# Reshaping a minibinder against a Palleronia DUF2267 protein

The surface this binder covers is mostly helical, a mix of hydrophobic, aromatic and charged side chains with loops at its edges. It belongs to a DUF2267 domain-containing protein from Palleronia, and the sequence may be just one domain of that protein.

Target: MSDLGLSMIDDTVNETNNWLNTLGQDLGLNHQHAYHTLRAGLHTVRDRLTVDEASALGAQLPHLVRGIYYENWRPADTPVTTRSTSQYCEELGAHLVDAHDPDPEAAARAIFRLLKGKLGSGIMQKIRESLPKDVAEDLYDTA

Starting binder: MSEEELKREARRLMPVVFRQLVEMVKSDDPEIRKAGKEEIIKLFKEYPELEEEFVRMVEEDKKQ

Folding the sequences together gives this model.
């Protein structure tokens, strides 16, 4: 791969560092575990959104974070049916199996806190409305 | 992760994003096609230099 988008690379690395620092400070994680947690959390949210909602969220992300978010996305298989908070946390937690990885419920809340802090209220309200009722009340609203 | 590790991730993920956008534009679902086209337009408006790389990737995909 050539050095395409050198300004994009520099800009998005700076923005992504800010996101990882915020998440890592919130959960007590180093950057590597924060990156892993960010990926898992974003994929879990992404897969519970319609294509329109997921695309709207993606458009608000720094480009590296957007790349993480889009990796392995299969829009035709979305939205994934999630019926409960415990199912949501179980699916997120399937990716958080290292001894240093955070508790899935704490991770889910931290991801919602991160998004609320970085993104506009309009998109965040749309995301809240798309979440299963229990997830919105138990995780999003308490974030 | 160091600055250099994040730059490496950014370079790794750019082709992944491009391939995802190509798959969306080729989708049988009109909502997926629309979302892919809108994202491509926004991306090239902000970073016009990426259009050449995107076209190159599309041409590679036609060989498959």
């Amino acid at each position: 791969m050539s050095d395409l988008g050198l300004s994009m690379i520099d800009d998005t690395v700076n923005e992504t560092n800010n996101w990882l620092n915020t998440l890592g400070q919130d959960l007590g994680l180093n950057h590597q575990h924060a990156y892993h947690t960010l990926r898992a959390g974003l994929h879990t949210v992404r897969d519970r959104l319609t294509v329109d909602e997921a695309s709207a969220l993606g458009a608000q992300l720094p480009h590296l974070v957007r790349g993480i978010y889009y990796e392995n996305w299969r829009p035709a298989d979305t939205p994934v049916t999630t019926r409960s908070t415990s199912q949501y946390c179980e699916e997120l937690g399937a990716h958080l199996v290292d001894a240093h990885d955070p508790d899935p419920e704490a991770a889910a809340r931290a991801i919602f806190r991160l998004l609320k802090g970085k993104l506009g209220s309009g998109i965040m309200q749309k995301i809240r409305e798309s979440l299963p009722k229990d997830v919105a009340e138990d995780l999003y609203d308490t974030a | 992760m160091s600055e250099e590790e994040l730059k490496r991730e950014a370079r790794r993920l750019m082709p992944v994003v491009f391939r995802q956008l190509v798959e969306m534009v080729k989708s049988d679902d009109p909502e997926i096609r629309k979302a892919g086209k809108e994202e491509i337009i926004k991306l090239f408006k902000e970073y016009p230099e990426l259009e050449e790389e995107f076209v190159r990737m599309v041409e590679e995909d036609k060989k498959q």

The binder has 64 residues in three helices, and the first helix supplies most of the contacts. Every structure and binding outcome here is predicted, not measured. Each round alters the working design, meaning the best one so far.

## Round 1: p.Glu53Asp

Binder Glu53, in the third helix, rests against target Met1. The predicted verdict on shortening it is neutral. Aspartate keeps the charge and the contact and also touches target Leu4, apparently to little effect. Glu53 stays.

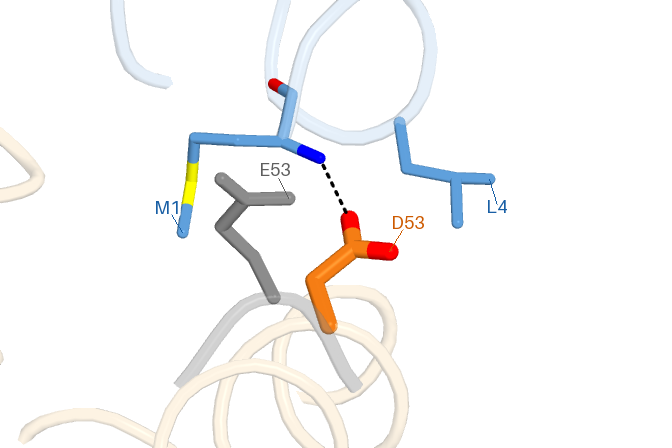
The p.Glu53Asp substitution beside target Met1 and Leu4, with the old side chain gray, the new one orange and target residues blue. Dashes in these pictures mark polar contacts in a single prediction; the text goes by what most predictions agree on, which may be fewer bonds.

## Round 2: p.Glu39Trp

In the binder's second helix, Glu39 forms a salt bridge with target Arg66. Tryptophan here is computed to rank level with the working design and is not kept. The pose shifts, and the ring lies against target His63, Arg66, Gly67 and Tyr70, hydrogen bonding to His63. These gains may be offset by the lost bridge and by lost contacts near the binder's N-terminus.

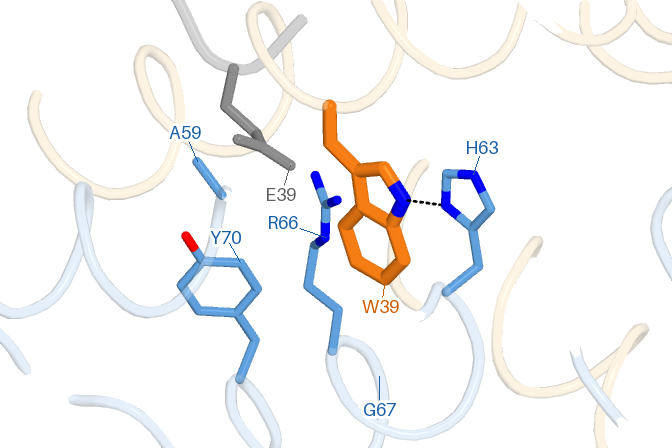
The p.Glu39Trp substitution with target Ala59, His63, Arg66, Gly67 and Tyr70.

## Round 3: p.Ala10Lys/p.Glu46Ser/p.Glu53Ile

Binder Ala10, in the first helix, sits against target Ile9 and Leu64. Binder Glu46 hydrogen bonds to target His63, and Glu53 touches target Met1. In the model, this combination appears to impair binding severely, leaving no reliable pose. Lysine may crowd the space around alanine, but no single substitution can be blamed. All three are dropped.

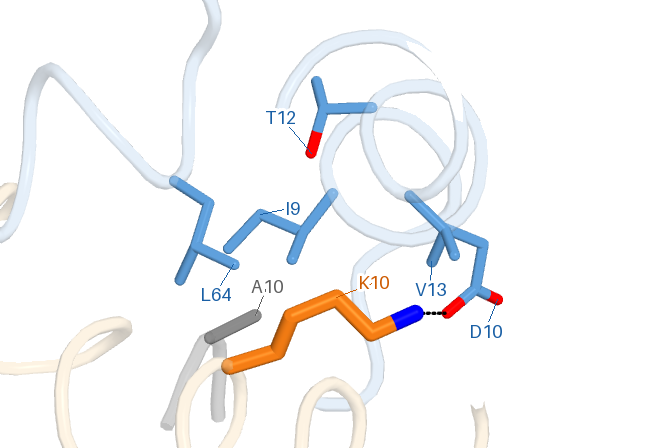
The p.Ala10Lys substitution among target Ile9, Asp10, Thr12, Val13 and Leu64.

## Round 4: p.Glu9Ile/p.Glu39Val/p.Lys42Phe

Binder Glu9 lies against target Tyr35 and hydrogen bonds to it, Glu39 pairs with target Arg66, and Lys42 only grazes target Ala59. This form is predicted to grip far less tightly and is discarded. No dependable complex emerges. Trading three charged side chains for hydrophobic ones removes polar interactions, though their separate costs are unknown.

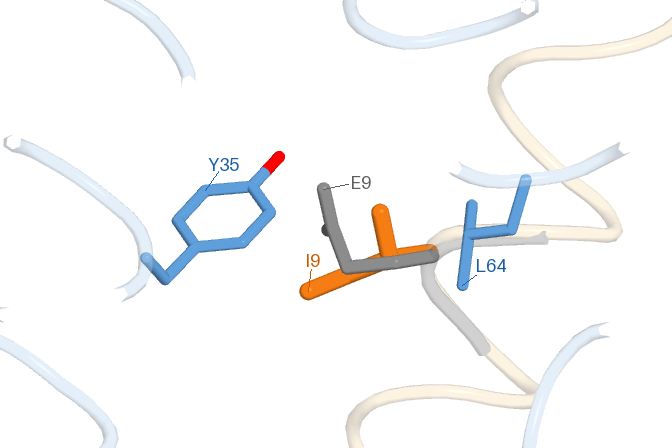
The p.Glu9Ile substitution near target Tyr35 and Leu64.

## Round 5: p.Met14Thr

Binder Met14, in the first helix, contacts target Met8. Compared with the working design, the threonine variant shows a large predicted gain in affinity and replaces it. Thr14 touches target Leu4 and hydrogen bonds to target His63. Elsewhere, binder Glu46 gains a salt bridge with target Arg66, and binder Glu49 reaches target Met8. A compact side chain with a hydroxyl probably satisfies the histidine while letting neighbors settle.

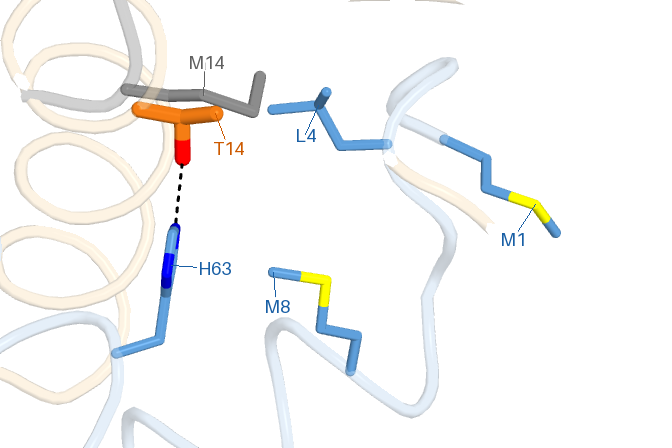
The p.Met14Thr substitution with target Met1, Leu4, Met8 and His63.

## Round 6: p.Glu39Lys

Binder Glu39 now rests on target Ser55. Reversing its charge is modeled as neutral for binding, so the working design stands. In a shifted pose, lysine touches target Ala59 and hydrogen bonds to its backbone, but sits near the positive target Arg66. Attraction and repulsion may roughly cancel.

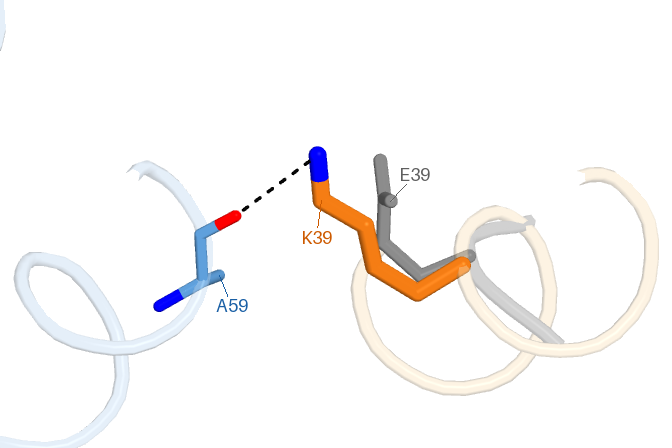
The p.Glu39Lys substitution beside target Ala59, with the old binder laid onto the new pose.

## Round 7: p.Leu13Tyr/p.Ile32Glu/p.Glu39Lys

Binder Leu13 lies on target Gly67, Ile68 and Glu71. In the second helix, binder Ile32 nestles against target Val51, Pro75 and Ala76, while Glu39 touches target Ser55. The prediction places this trio far below the working design, without a trustworthy pose, and it is rejected. Since Lys39 alone is tolerated, suspicion falls on the bulky tyrosine or on putting a charge against a hydrophobic patch.

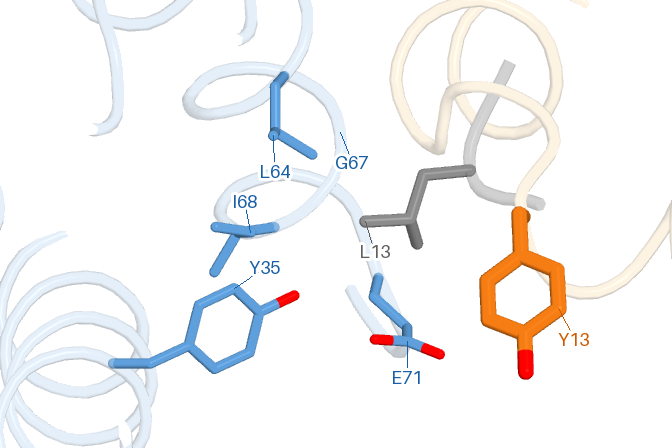
The p.Leu13Tyr substitution, laid onto the earlier design's pose, with target Tyr35, Leu64, Gly67, Ile68 and Glu71.

## Round 8: p.Arg12Phe

Binder Arg12 forms a salt bridge with target Glu71, though it also lies near the like-charged target Arg39. Phenylalanine appears to impair modeled binding, so arginine stays. The ring finds no lasting contact, which suggests the bridge is worth more than relief from the repulsion.

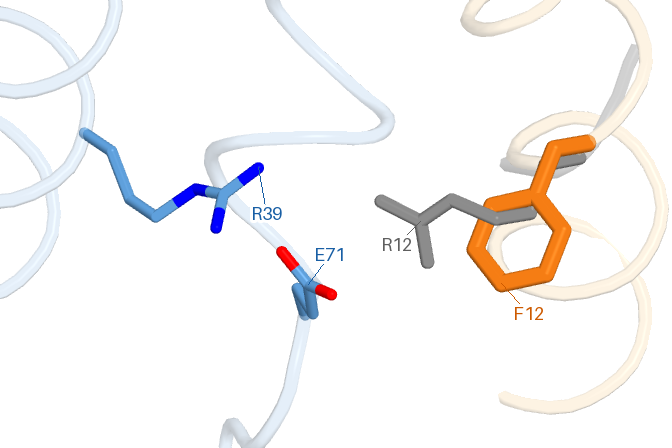
The p.Arg12Phe substitution with target Arg39 and Glu71.

## Round 9: p.Leu13Lys

Binder Leu13 covers target Gly67, Ile68 and Glu71. The lysine form is predicted to grip more tightly and becomes the working design. Lys13 lies along target Leu64, Gly67 and Ile68, and binder Glu9 also reaches that leucine. Lysine's slender carbon chain may preserve the packing while its charged tip stays solvated. No salt bridge from it appears in this model.

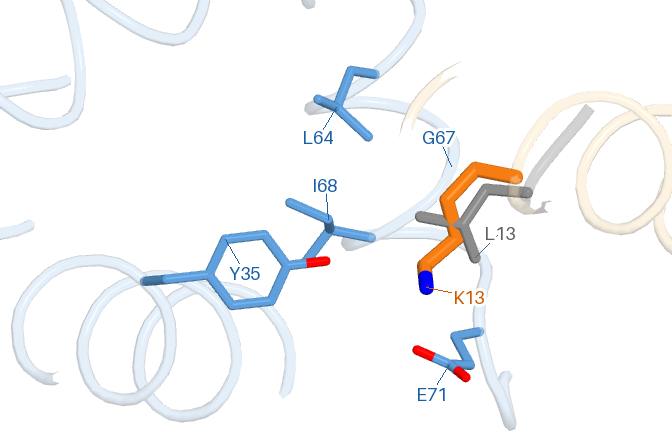
The p.Leu13Lys substitution with target Tyr35, Leu64, Gly67, Ile68 and Glu71.

## Round 10: p.Ile32Ala

Binder Ile32 fills the patch formed by target Val51, Pro75 and Ala76. Against the working design, alanine brings a large computed loss of affinity and is not kept. It makes no stable contact, and the binder adopts a different pose. A methyl group is probably too short to anchor the second helix.

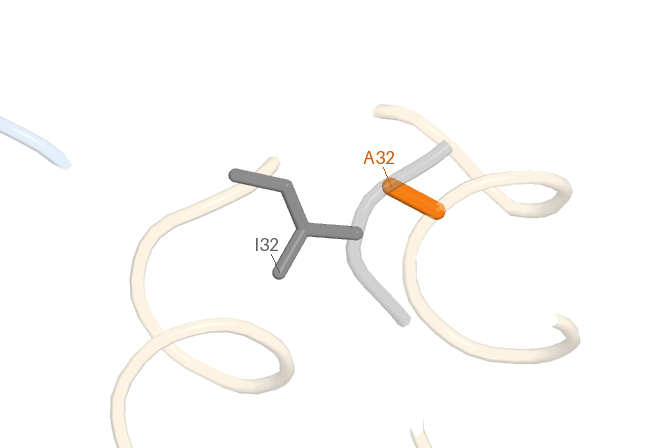
The p.Ile32Ala substitution, with the old binder laid onto the new pose and no target residue close enough to draw.

## Round 11: p.Ala10Met

Binder Ala10 sits against target Ile9 and Leu64. The predicted verdict on methionine is strongly destabilizing, and alanine remains. No convincing pose is found. Although methionine suits hydrophobic neighbors chemically, there may simply be no room for it.

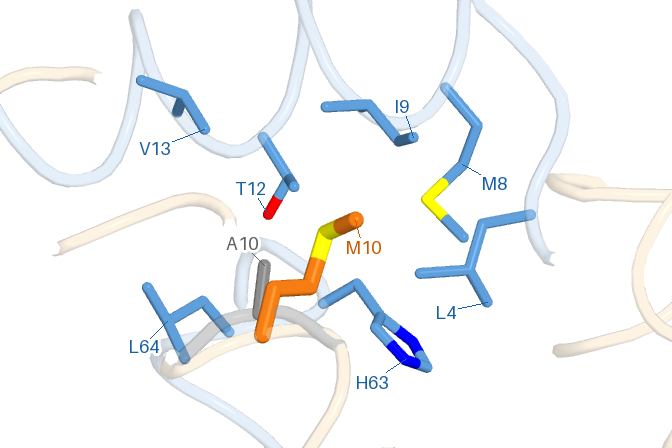
The p.Ala10Met substitution among target Leu4, Met8, Ile9, Thr12, Val13, His63 and Leu64.

## Round 12: p.Val17Thr

Binder Val17, in the first helix, leans on target Tyr70. Threonine is computed to rank far below the working design and is dropped. The complex can no longer be placed with confidence. The two side chains are similar in shape, so the likely cost is burying a hydroxyl where a methyl belongs.

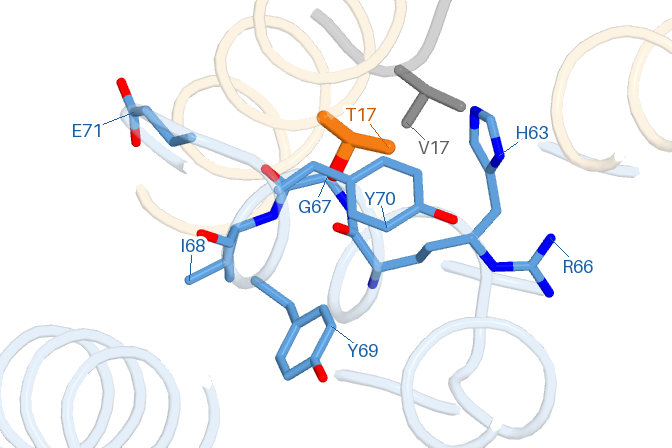
The p.Val17Thr substitution, laid onto the earlier design's pose, with target His63 and Arg66 through Glu71.

## Round 13: p.Pro15Ala/p.Glu39Gln/p.Phe44Leu

Binder Pro15 and Phe44 have no persistent target contacts, while Glu39 touches target Ser55. Together, the substitutions appear to enhance predicted binding, and all three are carried forward. Gln39 still touches target Ser55, and Ala15 and Leu44 still make no lasting contact, so the contacts do not explain the gain. Removing proline may steady the first helix, but none of the three is tested alone.

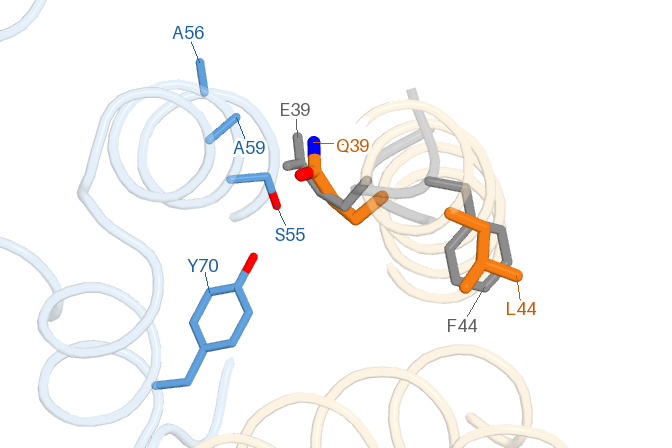
The p.Glu39Gln and p.Phe44Leu substitutions with target Ser55, Ala56, Ala59 and Tyr70.

## Round 14: p.Ile32Met

Binder Ile32 still occupies target Val51, Pro75 and Ala76. The methionine form is expected to grip less tightly, so isoleucine stays. Met32 reaches the same three residues, but binder Gln20 loses its hydrogen bond to the backbone of target Trp73, and binder Met24 leaves target Pro75. Alongside the alanine result, this suggests the patch prefers both bulk and a firm, branched shape.

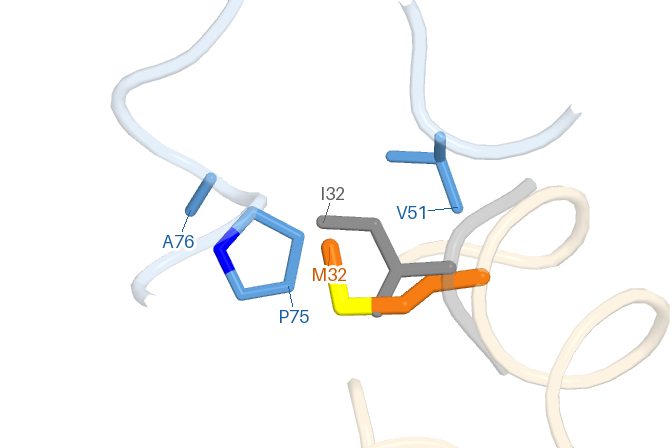
The p.Ile32Met substitution with target Val51, Pro75 and Ala76.

## Round 15: p.Ala10Met

In the current working design, binder Ala10 touches only target Ile9. By comparison, the methionine variant shows a large predicted loss of affinity and is discarded. This time there is a pose: Met10 contacts target Met8, Thr12, His63 and Leu64, while binder Lys7 loses its salt bridge with target Asp10. Despite the added contacts, crowding remains the likely explanation.

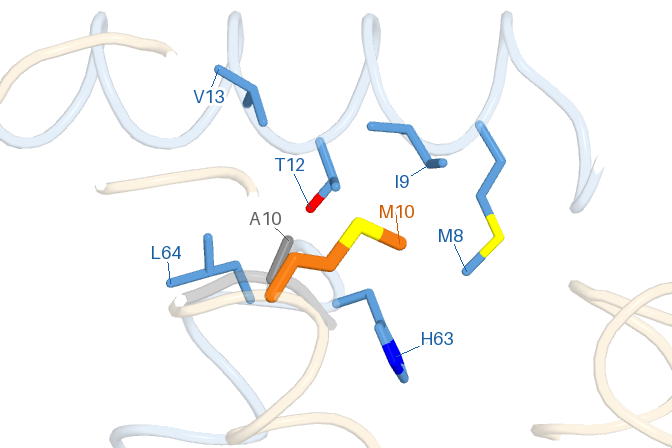
The p.Ala10Met substitution among target Met8, Ile9, Thr12, Val13, His63 and Leu64.

## Round 16: p.Gln20Asn

Binder Gln20, in the first helix, lies against target Tyr70 and Trp73 and hydrogen bonds to the tryptophan's backbone. The modeled verdict on asparagine is neutral, and glutamine stays. The shorter amide keeps both aromatic contacts but loses the hydrogen bond, while binder Lys13 gains a salt bridge with target Glu71. The hydrogen bond seems dispensable, or at least replaceable.

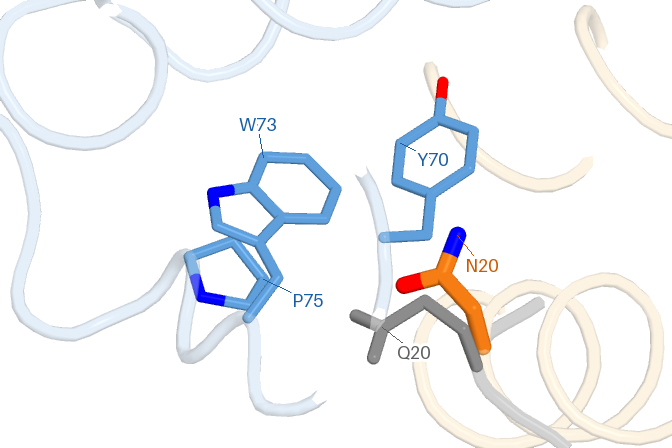
The p.Gln20Asn substitution with target Tyr70, Trp73 and Pro75.

## Round 17: p.Gln20Leu

Here leucine replaces binder Gln20, the amide beside target Tyr70 and Trp73. The prediction puts it far below the working design, with no credible pose, and it is rejected. Since asparagine manages without the hydrogen bond, the problem is more likely a branched, nonpolar group next to the target's polar backbone.

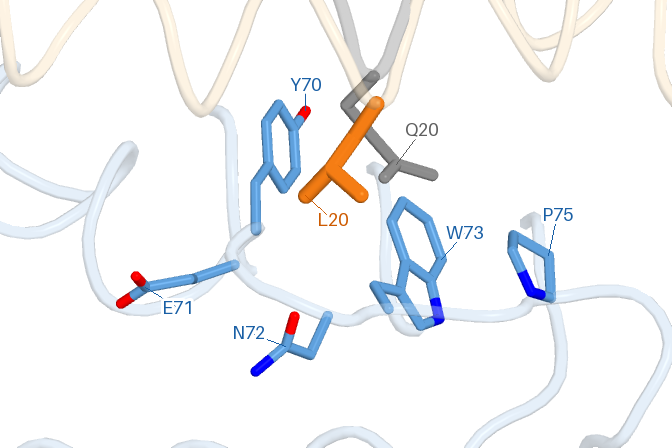
The p.Gln20Leu substitution, laid onto the earlier design's pose, with target Tyr70, Glu71, Asn72, Trp73 and Pro75.

## The resulting design

The best design comes from round 13 and carries p.Leu13Lys/p.Met14Thr/p.Pro15Ala/p.Glu39Gln/p.Phe44Leu. It is predicted to bind far better than the starting binder, with a confidently modeled interface.

Final binder: MSEEELKREARRKTAVVFRQLVEMVKSDDPEIRKAGKEQIIKLLKEYPELEEEFVRMVEEDKKQ

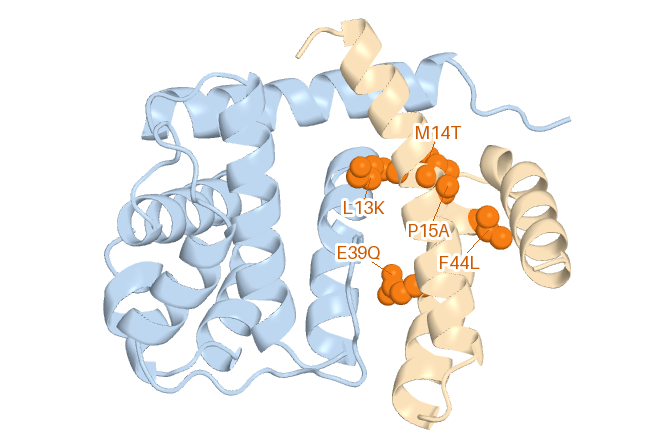
The whole final complex, with the target pale blue, the binder pale orange and side chains that differ from the start shown as orange spheres.

## What this target wants

The predictions favor a closely fitted first helix. That means a tiny alanine at binder position 10 against target Ile9, lysine at 13 along target Leu64, Gly67 and Ile68, and threonine at 14 hydrogen bonding to target His63. They also favor arginine over phenylalanine at binder position 12, nonpolar valine at 17 against target Tyr70, and an amide at 20 beside target Trp73.

On the second helix, binder Ile32 is the preferred anchor for target Val51, Pro75 and Ala76. Binder position 39 tolerates varied chemistry, and 53 accepts either acidic residue.

The models argue against bulk at binder position 10, a hydroxyl at 17, leucine at 20, and a smaller or more flexible side chain at 32. Extra contacts alone do not improve predicted binding here, because each side chain also has to match its site in size and polarity.